# An antibody Fv against ribosomal protein uS15

The binder covered a largely helical face of small ribosomal subunit protein uS15, from the Terrabacteria group, where exposed leucines and a valine lay among basic side chains near the arginine-bearing C-terminal tail. All structures and changes in binding described here were predicted, not measured.

Target sequence: MSDNRLHEKDTGSPEVQIAIFSERINHLTDHLKLHAHDHNSRRGLLQLVGKRRRLLNYLQRKDVERYRAVIAKLGLRR

Starting Fv: VH: QVQLQESGGGLVNLGGSMTLSCVASGFIIFLYTMSWVRQTPEKTLELVAAIEKLEGIKYYPDTLKGRVTISRDNAKKTLYLQMSSLNFEDTALYYCARGESKLDAMIYWGQGTTVTVSS VL: DIELTQSPPSLPVSLGDQVSISCRSSQSLLDSKGNNLLHWYLQKPGQSPKLVIYKASNRFSGVPDRFSGSGSGTDFTLKISRVAAEDLGLYFCSQTLYNIPTFGSGTKLEIK

In silico complex, binder last:
């Protein structure tokens, strides 16, 4: 049995992955505001930000309207 | 406690360059949008530069693009402003400010550092 | 850039007066979530600006209830119902709708 196929977000689309990264980024950001010396979480946050940026760049190159829709839906760039 | 301390101001020559620093304490600088805002002798406030939290996308007013650079060094907890080709209109008190994303406003400001451009 | 027109430039008052300061934007400051991204700051002599009102009508922490903000879209007002000595200084409106914040030209609240 494979759990990686149990919901719509696991289709592997760029939009789904960007949303997952954004949720994790928000959680780590809030954590680090309270636990500034947690260097492992700080490193993890920077890696997630980099992964999201690369995926956003890919989506922008592939389909600018899908890119704009993701940006608007998730409130990115603000 | 959150504190912002600007430095690097002073007298600079017309056409010269400057680098201002803002040392931040009490928070991790890259988690927040940071800005340089200046106040002219006429007391007008204007954005000089901003750098977004996390990814560090940089924003400049069109009138300053090409001669202004904002940067941050997270290890040194320091925000920087570099300006070149200074003119008399750059004479101002320069503030470092931290944005608060929930309010969409700047609630922490330093005391400012004064830059005076002379010939 | 979004222009903010602030009036009046100077507002002489007696303590206890009710006063209003106007800020008009060259375009709507309403975001997609229904927030008006217009803020009010007070700068006392020798100090940096301090937030008074954010998102048009919300008092920042520690701001007395004699301060109120109102308006939507392009027209905004800051009201002070009973001016106290600590309210004197230079008031700015500011907008943060897009990537480059802008500021009004200021209103000096001072004793007659």
């Amino acid at each position: 049995m494979s759990d990686n196929r149990l919901h719509e977000k696991d289709t592997g689309s760029p939009e789904v992955q960007i949303a997952i990264f954004s949720e994790r980024i928000n959680h780590l950001t809030d954590h680090l505001k309270l636990h500034a010396h947690d260097h492992n979480s700080r490193r993890g946050l920077l890696q997630l930000v980099g992964k999201r940026r690369r995926l956003l760049n890919y989506l922008q190159r592939k389909d600018v309207e899908r890119y704009r829709a993701v940006i608007a839906k998730l409130g990115l760039r603000r | 406690q959150v504190q912002l301390q600007e430095s690097g101001g002073g007298l600079v020559n017309l056409g010269g360059s400057m680098t201002l620093s803002c040392v931040a304490s009490g928070f991790i600088i890259f988690l927040y949008t940071m800005s340089w805002v200046r106040q002219t002798p006429e007391k007008t406030l204007e954005l000089v530069a901003a750098i977004e939290k996390l990814e560090g996308i940089k924003y400049y007013p069109d009138t300053l693009k090409g001669r202004v650079t904002i940067s941050r060094d997270n290890a040194k907890k320091t925000l920087y402003l570099q300006m070149s080709s200074l003119n008399f209109e750059d004479t101002a008190l320069y503030y470092c400010a931290r944005g608060e994303s929930k309010l969409d406003a700047m609630i922490y400001w330093g005391q400012g550092t004064t830059v005076t451009v002379s010939s | 850039d979004i222009e903010l027109t602030q009036s009046p430039p100077s507002l002489p008052v007696s303590l206890g007066d009710q006063v209003s300061i106007s800020c008009r934007s060259s375009q709507s400051l309403l975001d997609s979530k229904g927030n008006n991204l217009l803020h009010w700051y007070l700068q006392k002599p020798g100090q940096s600006p301090k937030l008074v009102i954010y998102k048009a009508s919300n008092r920042f922490s520690g701001v007395p209830d004699r301060f109120s903000g109102s308006g939507s879209g392009t027209d905004f007002t800051l009201k002070i119902s009973r001016v106290a000595a600590e309210d004197l200084g230079l008031y700015f409106c500011s907008q943060t709708l897009y990537n480059i914040p802008t500021f009004g030209s200021g209103t000096k609240l001072e004793i007659k």

Numbering runs sequentially along each chain rather than following an antibody scheme. Binder residues carry VH or VL, and unprefixed residues belong to the target. Each trial was compared with its parent, the best design up to then.

## Trial 1: VH Tyr32Ser and VH Glu55Trp

VH Tyr32 rested against Lys33. VH Glu55 touched Val49, formed salt bridges with Arg52 and Arg53, and made a backbone hydrogen bond to Arg53. Engineered into the parent, the two substitutions greatly loosened predicted binding. The variant could not be placed reliably on the target. Losing either the aromatic ring or the carboxylate might have been responsible.

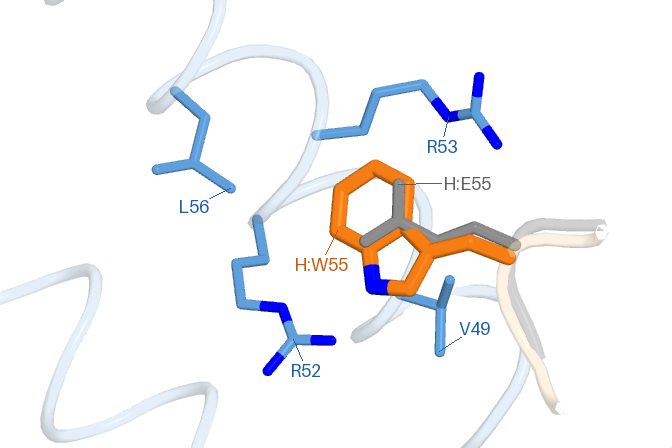
VH Glu55Trp near Val49, Arg52, Arg53 and Leu56, with the variant laid onto the parent's pose (old side chain gray, new orange, target blue). Each close-up shows one of several predicted models, with close polar atoms joined by dashes; some don't hold up in repeat predictions, and the text doesn't count them.

## Trial 2: VH Leu31Phe and VL Asn99Arg

VH Leu31 lay against Thr29, Leu32 and Lys33, while VL Asn99 grazed Arg77. Against the target, this variant was predicted to perform worse than the parent. The phenylalanine kept those neighbours and reached Leu45, but nearby packing on Ala36 and Arg42 disappeared. VL Arg99 put positive charge beside Arg77, so repulsion was a plausible contributor.

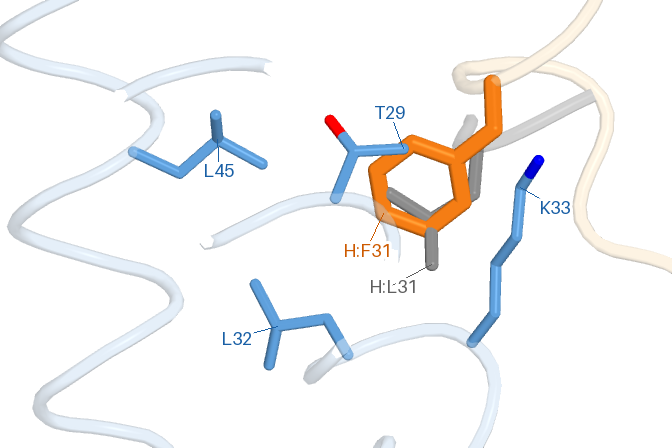
VH Leu31Phe with Thr29, Leu32, Lys33 and Leu45.

## Trial 3: VH Leu54Met and VL Thr96Tyr

VH Leu54 sat on Leu45 and Val49, and VL Thr96 only brushed Arg78. When assessed, the binder underperformed the parent by a wide predicted margin. No dependable pose emerged, leaving no contacts to explain the loss or to assign it to either substitution.

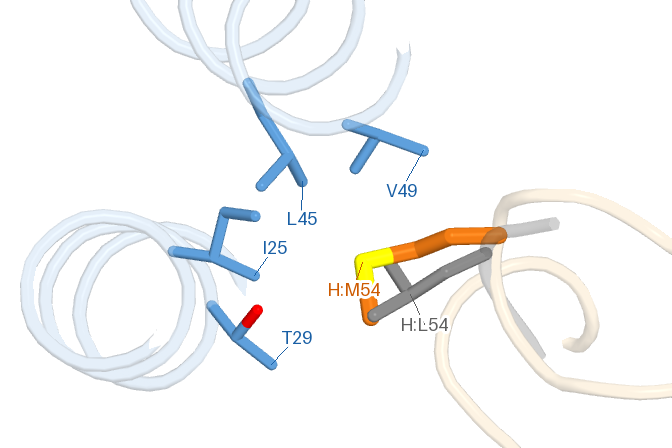
VH Leu54Met with Ile25, Thr29, Leu45 and Val49.

## Trial 4: VH Leu54Val and VH Tyr59Phe

Here the leucine on Leu45 and Val49 was shortened, and VH Tyr59, which skimmed Arg77, lost its hydroxyl. Together the substitutions tightened predicted binding, and both were carried forward. VH Val54 retained Leu45, VH Phe59 had no persistent partner, and VL Asn99 gained a hydrogen bond to the Arg78 backbone. Since VH Phe30 also let go of Arg42 and Leu45, the gain may have reflected a better seating of the loops rather than more packing.

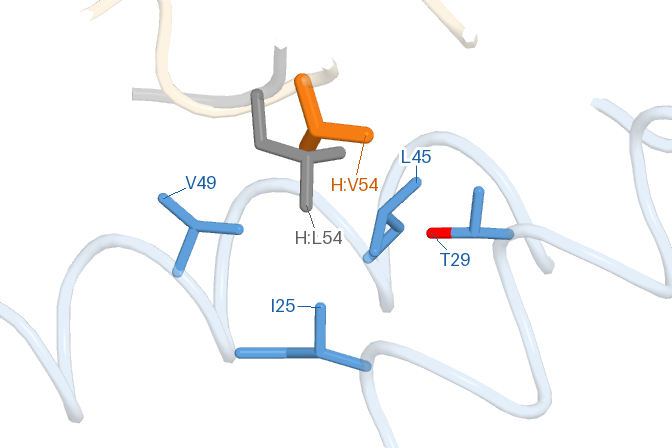
VH Leu54Val with Ile25, Thr29, Leu45 and Val49.

## Trial 5: VH Glu55Asp

In the new parent, VH Glu55 touched Val49 and paired with Arg52, Arg53 and Arg77. The aspartate variant performed far worse in the prediction. It kept the Arg52 salt bridge and made a backbone hydrogen bond to Arg53, but lost Val49 and the other ion pairs. With charge unchanged, the missing methylene probably left it too short to serve both the valine and the arginines.

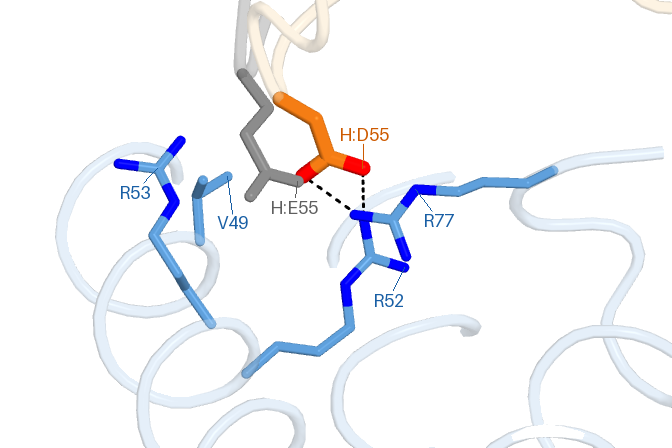
VH Glu55Asp with Val49, Arg52, Arg53 and Arg77.

## Trial 6: VH Phe30Leu and VH Leu31Ile

VH Phe30 contacted Leu46, and VH Leu31 lay against Thr29, Leu32 and Lys33. The doubly substituted binder was predicted to fall far short of the parent. Both new residues kept those partners, and VH Leu30 added Leu45. Farther away, VH Glu55 left Val49 and VL Ser32 lost its hydrogen bond to the Ala72 backbone. Reshaping CDR-H1 may have disturbed the wider fit, though local contacts did not explain so large a loss.

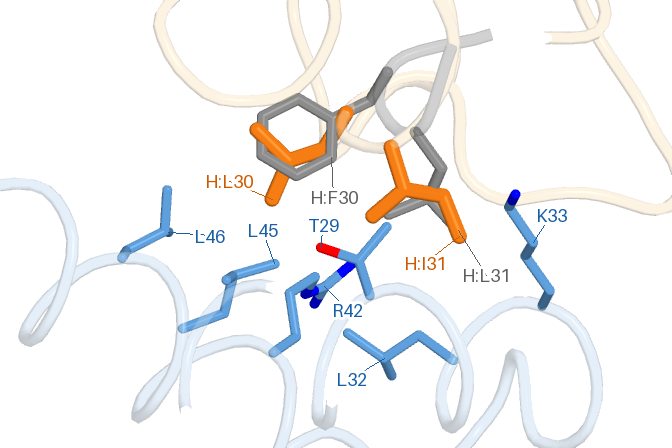
VH Leu31Ile and VH Phe30Leu with Thr29, Leu32, Lys33, Arg42, Leu45 and Leu46.

## Trial 7: VL Asp31Trp

VL Asp31, in CDR-L1, had no consistent contact with the target. Introducing tryptophan weakened modelled binding. The indole packed against Ile71 and Arg78, but the pose shifted, breaking the VH Glu55 salt bridge to Arg52 and the hydrogen bonds to the Ala72 and Arg78 backbones. Making room for the ring apparently cost more than its packing returned.

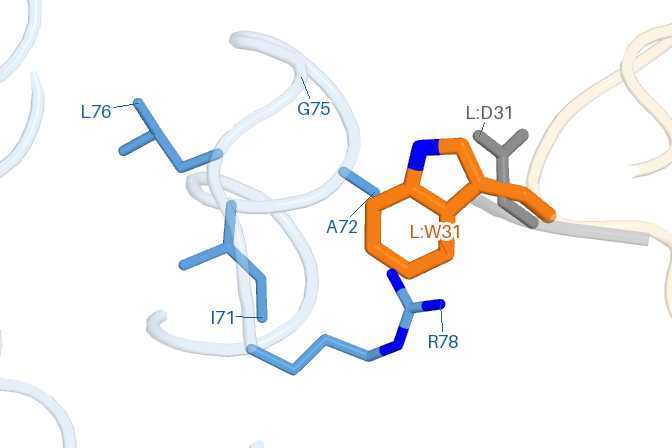
VL Asp31Trp near Ile71, Ala72, Gly75, Leu76 and Arg78, with the parent laid onto the new pose.

## Trial 8: VH Ser101Arg and VL Tyr98Arg

VH Ser101, in CDR-H3, just reached Lys33, and VL Tyr98 leaned on Arg78. This variant was predicted to perform better than the parent, and both arginines were kept. VH Arg101 lay along Asn26 and formed a salt bridge with Asp30, an acidic spot on a basic surface. VL Arg98 found no stable partner. The new ion pair was a tempting explanation, but neither substitution was tested alone.

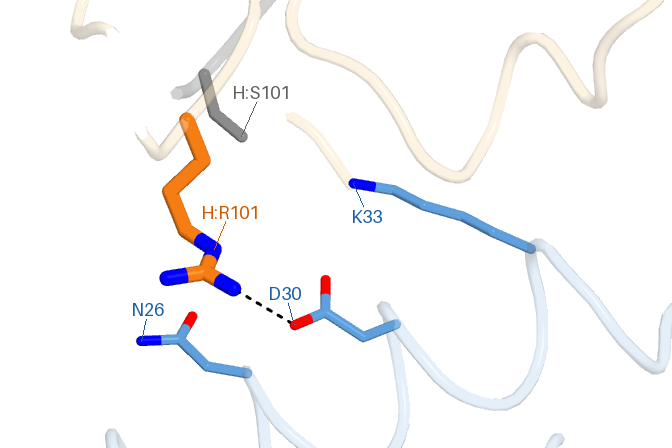
VH Ser101Arg with Asn26, Asp30 and Lys33.

## Trial 9: VH Arg101Asn and VL Arg98Gly

Both arginines were now replaced, the one engaging Asn26 and Asp30 and the one without a partner. The binder performed much like the parent in the prediction, and the arginines stayed. VH Asn101 made no lasting contact, while VL Gly98 formed a backbone hydrogen bond to Arg77 and VH Val54 gained Thr29. Either these compensated, or the Asp30 salt bridge mattered less than it had seemed to.

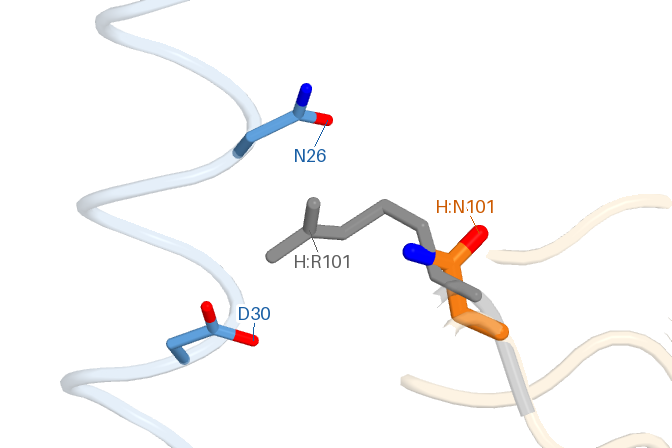
VH Arg101Asn with Asn26 and Asp30.

## Trial 10: VH Glu55Met and VL Leu97Ile

VH Glu55 now contacted Val49 and paired with Arg52, whereas VL Leu97 had no regular partner. Built into the parent, these substitutions sharply loosened predicted binding. The methionine packed against Val49, Arg52, Arg53 and Leu56, the isoleucine grazed Arg77, and the pose moved. Although the VL substitution may have contributed, the result suggested that hydrophobic length could not replace a carboxylate among these arginines.

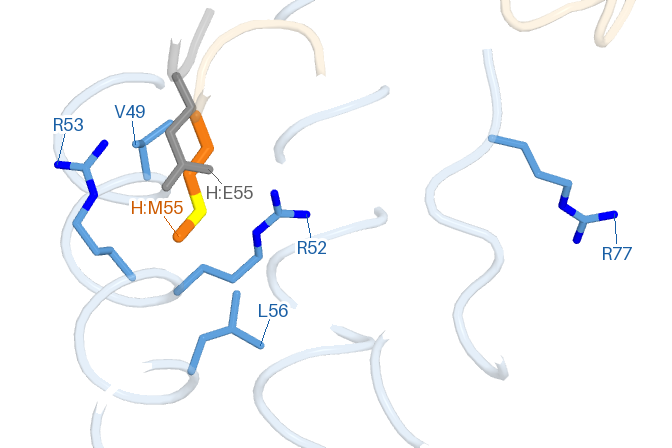
VH Glu55Met with Val49, Arg52, Arg53, Leu56 and Arg77.

## Trial 11: VH Lys53Gln

VH Lys53, in CDR-H2, hydrogen-bonded to Asn26. Against the target, the glutamine variant was computed to do better, and it became the parent. VH Gln53 only brushed Asn26 and Thr29, so the gains lay elsewhere: VH Val54 reached Thr29, VH Lys102 paired with Asp30, and VH Asp104 with Arg77. Removing a positive charge may have let the neighbouring loops settle against this basic protein.

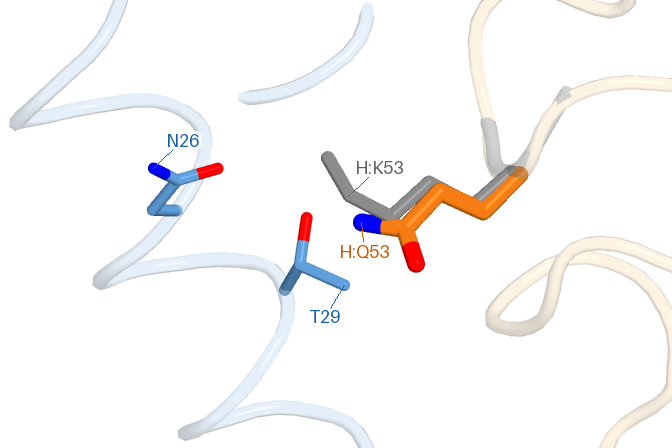
VH Lys53Gln with Asn26 and Thr29.

## Trial 12: VH Glu55Asp and VH Phe59Tyr

In this parent, VH Glu55 touched Val49 and paired with Arg52 and Arg78, while VH Phe59 lay against Arg77 and Arg78. On assessment, the binder was predicted to underperform the parent. The tyrosine kept its packing and added a hydrogen bond to the Arg77 backbone. The aspartate held both salt bridges but again missed Val49, and VH Glu52 lost Arg78. This was consistent with a need for glutamate's length, although the tyrosine's share was unknown.

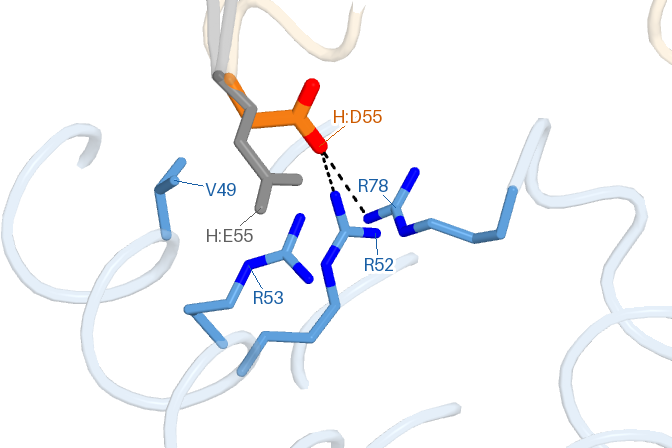
VH Glu55Asp with Val49, Arg52, Arg53 and Arg78.

## Trial 13: VH Gln53Val

VH Gln53 made only glancing contact with Asn26 and Thr29. Substituting valine preserved predicted binding, and the parent was retained. The valine skimmed Thr29, while the ion pairs of VH Glu52 with Arg78 and VH Lys102 with Asp30 lapsed at no evident cost. That two such different neutral residues served equally suggested the earlier benefit came from removing lysine.

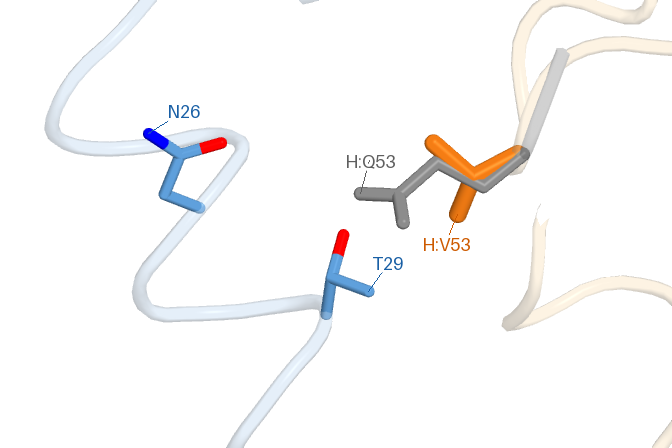
VH Gln53Val with Asn26 and Thr29.

## Trial 14: VH Leu31Phe and VH Asp104Glu

VH Leu31 still lay against Thr29, Leu32 and Lys33, and VH Asp104 paired with Arg77. The variant performed on par with the parent in the model and was not adopted. Phenylalanine kept the leucine's partners, though VH Ile28 lost Ala36, and the glutamate made no steady contact. Unless the effects cancelled, the ring was tolerated and this salt bridge was dispensable.

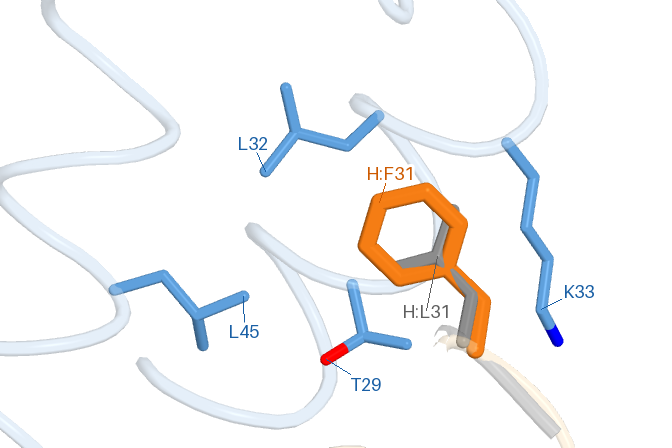
VH Leu31Phe with Thr29, Leu32, Lys33 and Leu45.

## Trial 15: VH Leu31Ile and VL Leu37Gln

The same VH leucine was changed alongside VL Leu37, which lightly touched Arg77. This binder was predicted to underperform the parent. The isoleucine held Leu32 and Lys33 but lost Thr29, as did VH Val54. The glutamine had no firm partner, and salt bridges to the tail rearranged. Both isoleucine variants had fared poorly, hinting that β-branching fitted badly here, though neither isolated it.

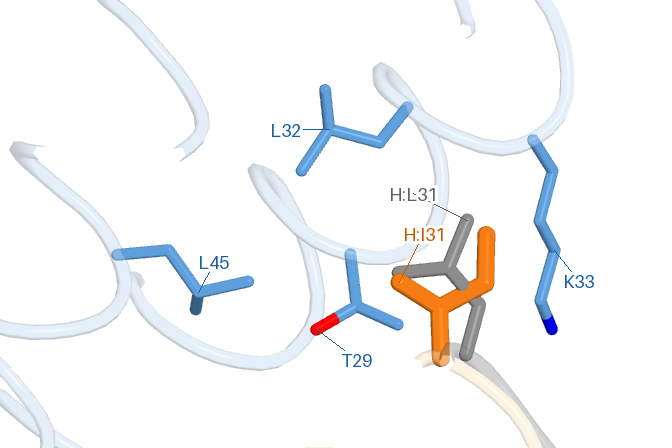
VH Leu31Ile with Thr29, Leu32, Lys33 and Leu45.

## The final design

The best design came from trial 11 and carried VH Lys53Gln, VH Leu54Val, VH Tyr59Phe, VH Ser101Arg and VL Tyr98Arg. It was predicted to bind far better than the starting Fv, with a confidently modelled interface.

Final Fv: VH: QVQLQESGGGLVNLGGSMTLSCVASGFIIFLYTMSWVRQTPEKTLELVAAIEQVEGIKFYPDTLKGRVTISRDNAKKTLYLQMSSLNFEDTALYYCARGERKLDAMIYWGQGTTVTVSS VL: DIELTQSPPSLPVSLGDQVSISCRSSQSLLDSKGNNLLHWYLQKPGQSPKLVIYKASNRFSGVPDRFSGSGSGTDFTLKISRVAAEDLGLYFCSQTLRNIPTFGSGTKLEIK

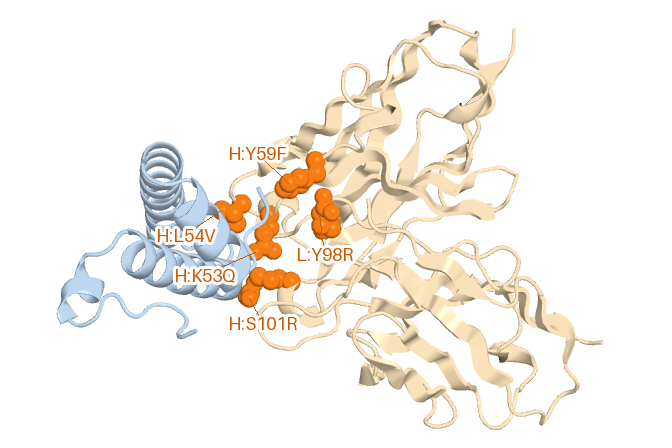
The whole final complex, with the target pale blue, the binder pale orange and side chains that differ from the start as orange spheres.

## What this target wants from a binder

The predictions favored hydrophobic cover for the helical face: VH Phe30 on Leu46, VH Leu31 (or perhaps phenylalanine) across Thr29, Leu32 and Lys33, VH Tyr32 on Lys33, and a compact VH Val54 on Thr29 and Leu45. The clearest preference was for glutamate at VH 55, long enough to touch Val49 while pairing with Arg52. A neutral residue suited VH 53.

At the edges, VH Arg101 and VH Lys102 met Asp30, while VH Glu52, VH Phe59 and VH Asp104 engaged Arg77 and Arg78, though these ion pairs appeared individually expendable. The predictions disfavored shortening VH Glu55 and placing tryptophan at VL 31. With less certainty, because the substitutions were paired, they also disfavored neutralizing VH Glu55, isoleucine at VH 31 and arginine at VL 99, beside Arg77. Extra contacts did not reliably help, particularly when the pose shifted to accommodate them.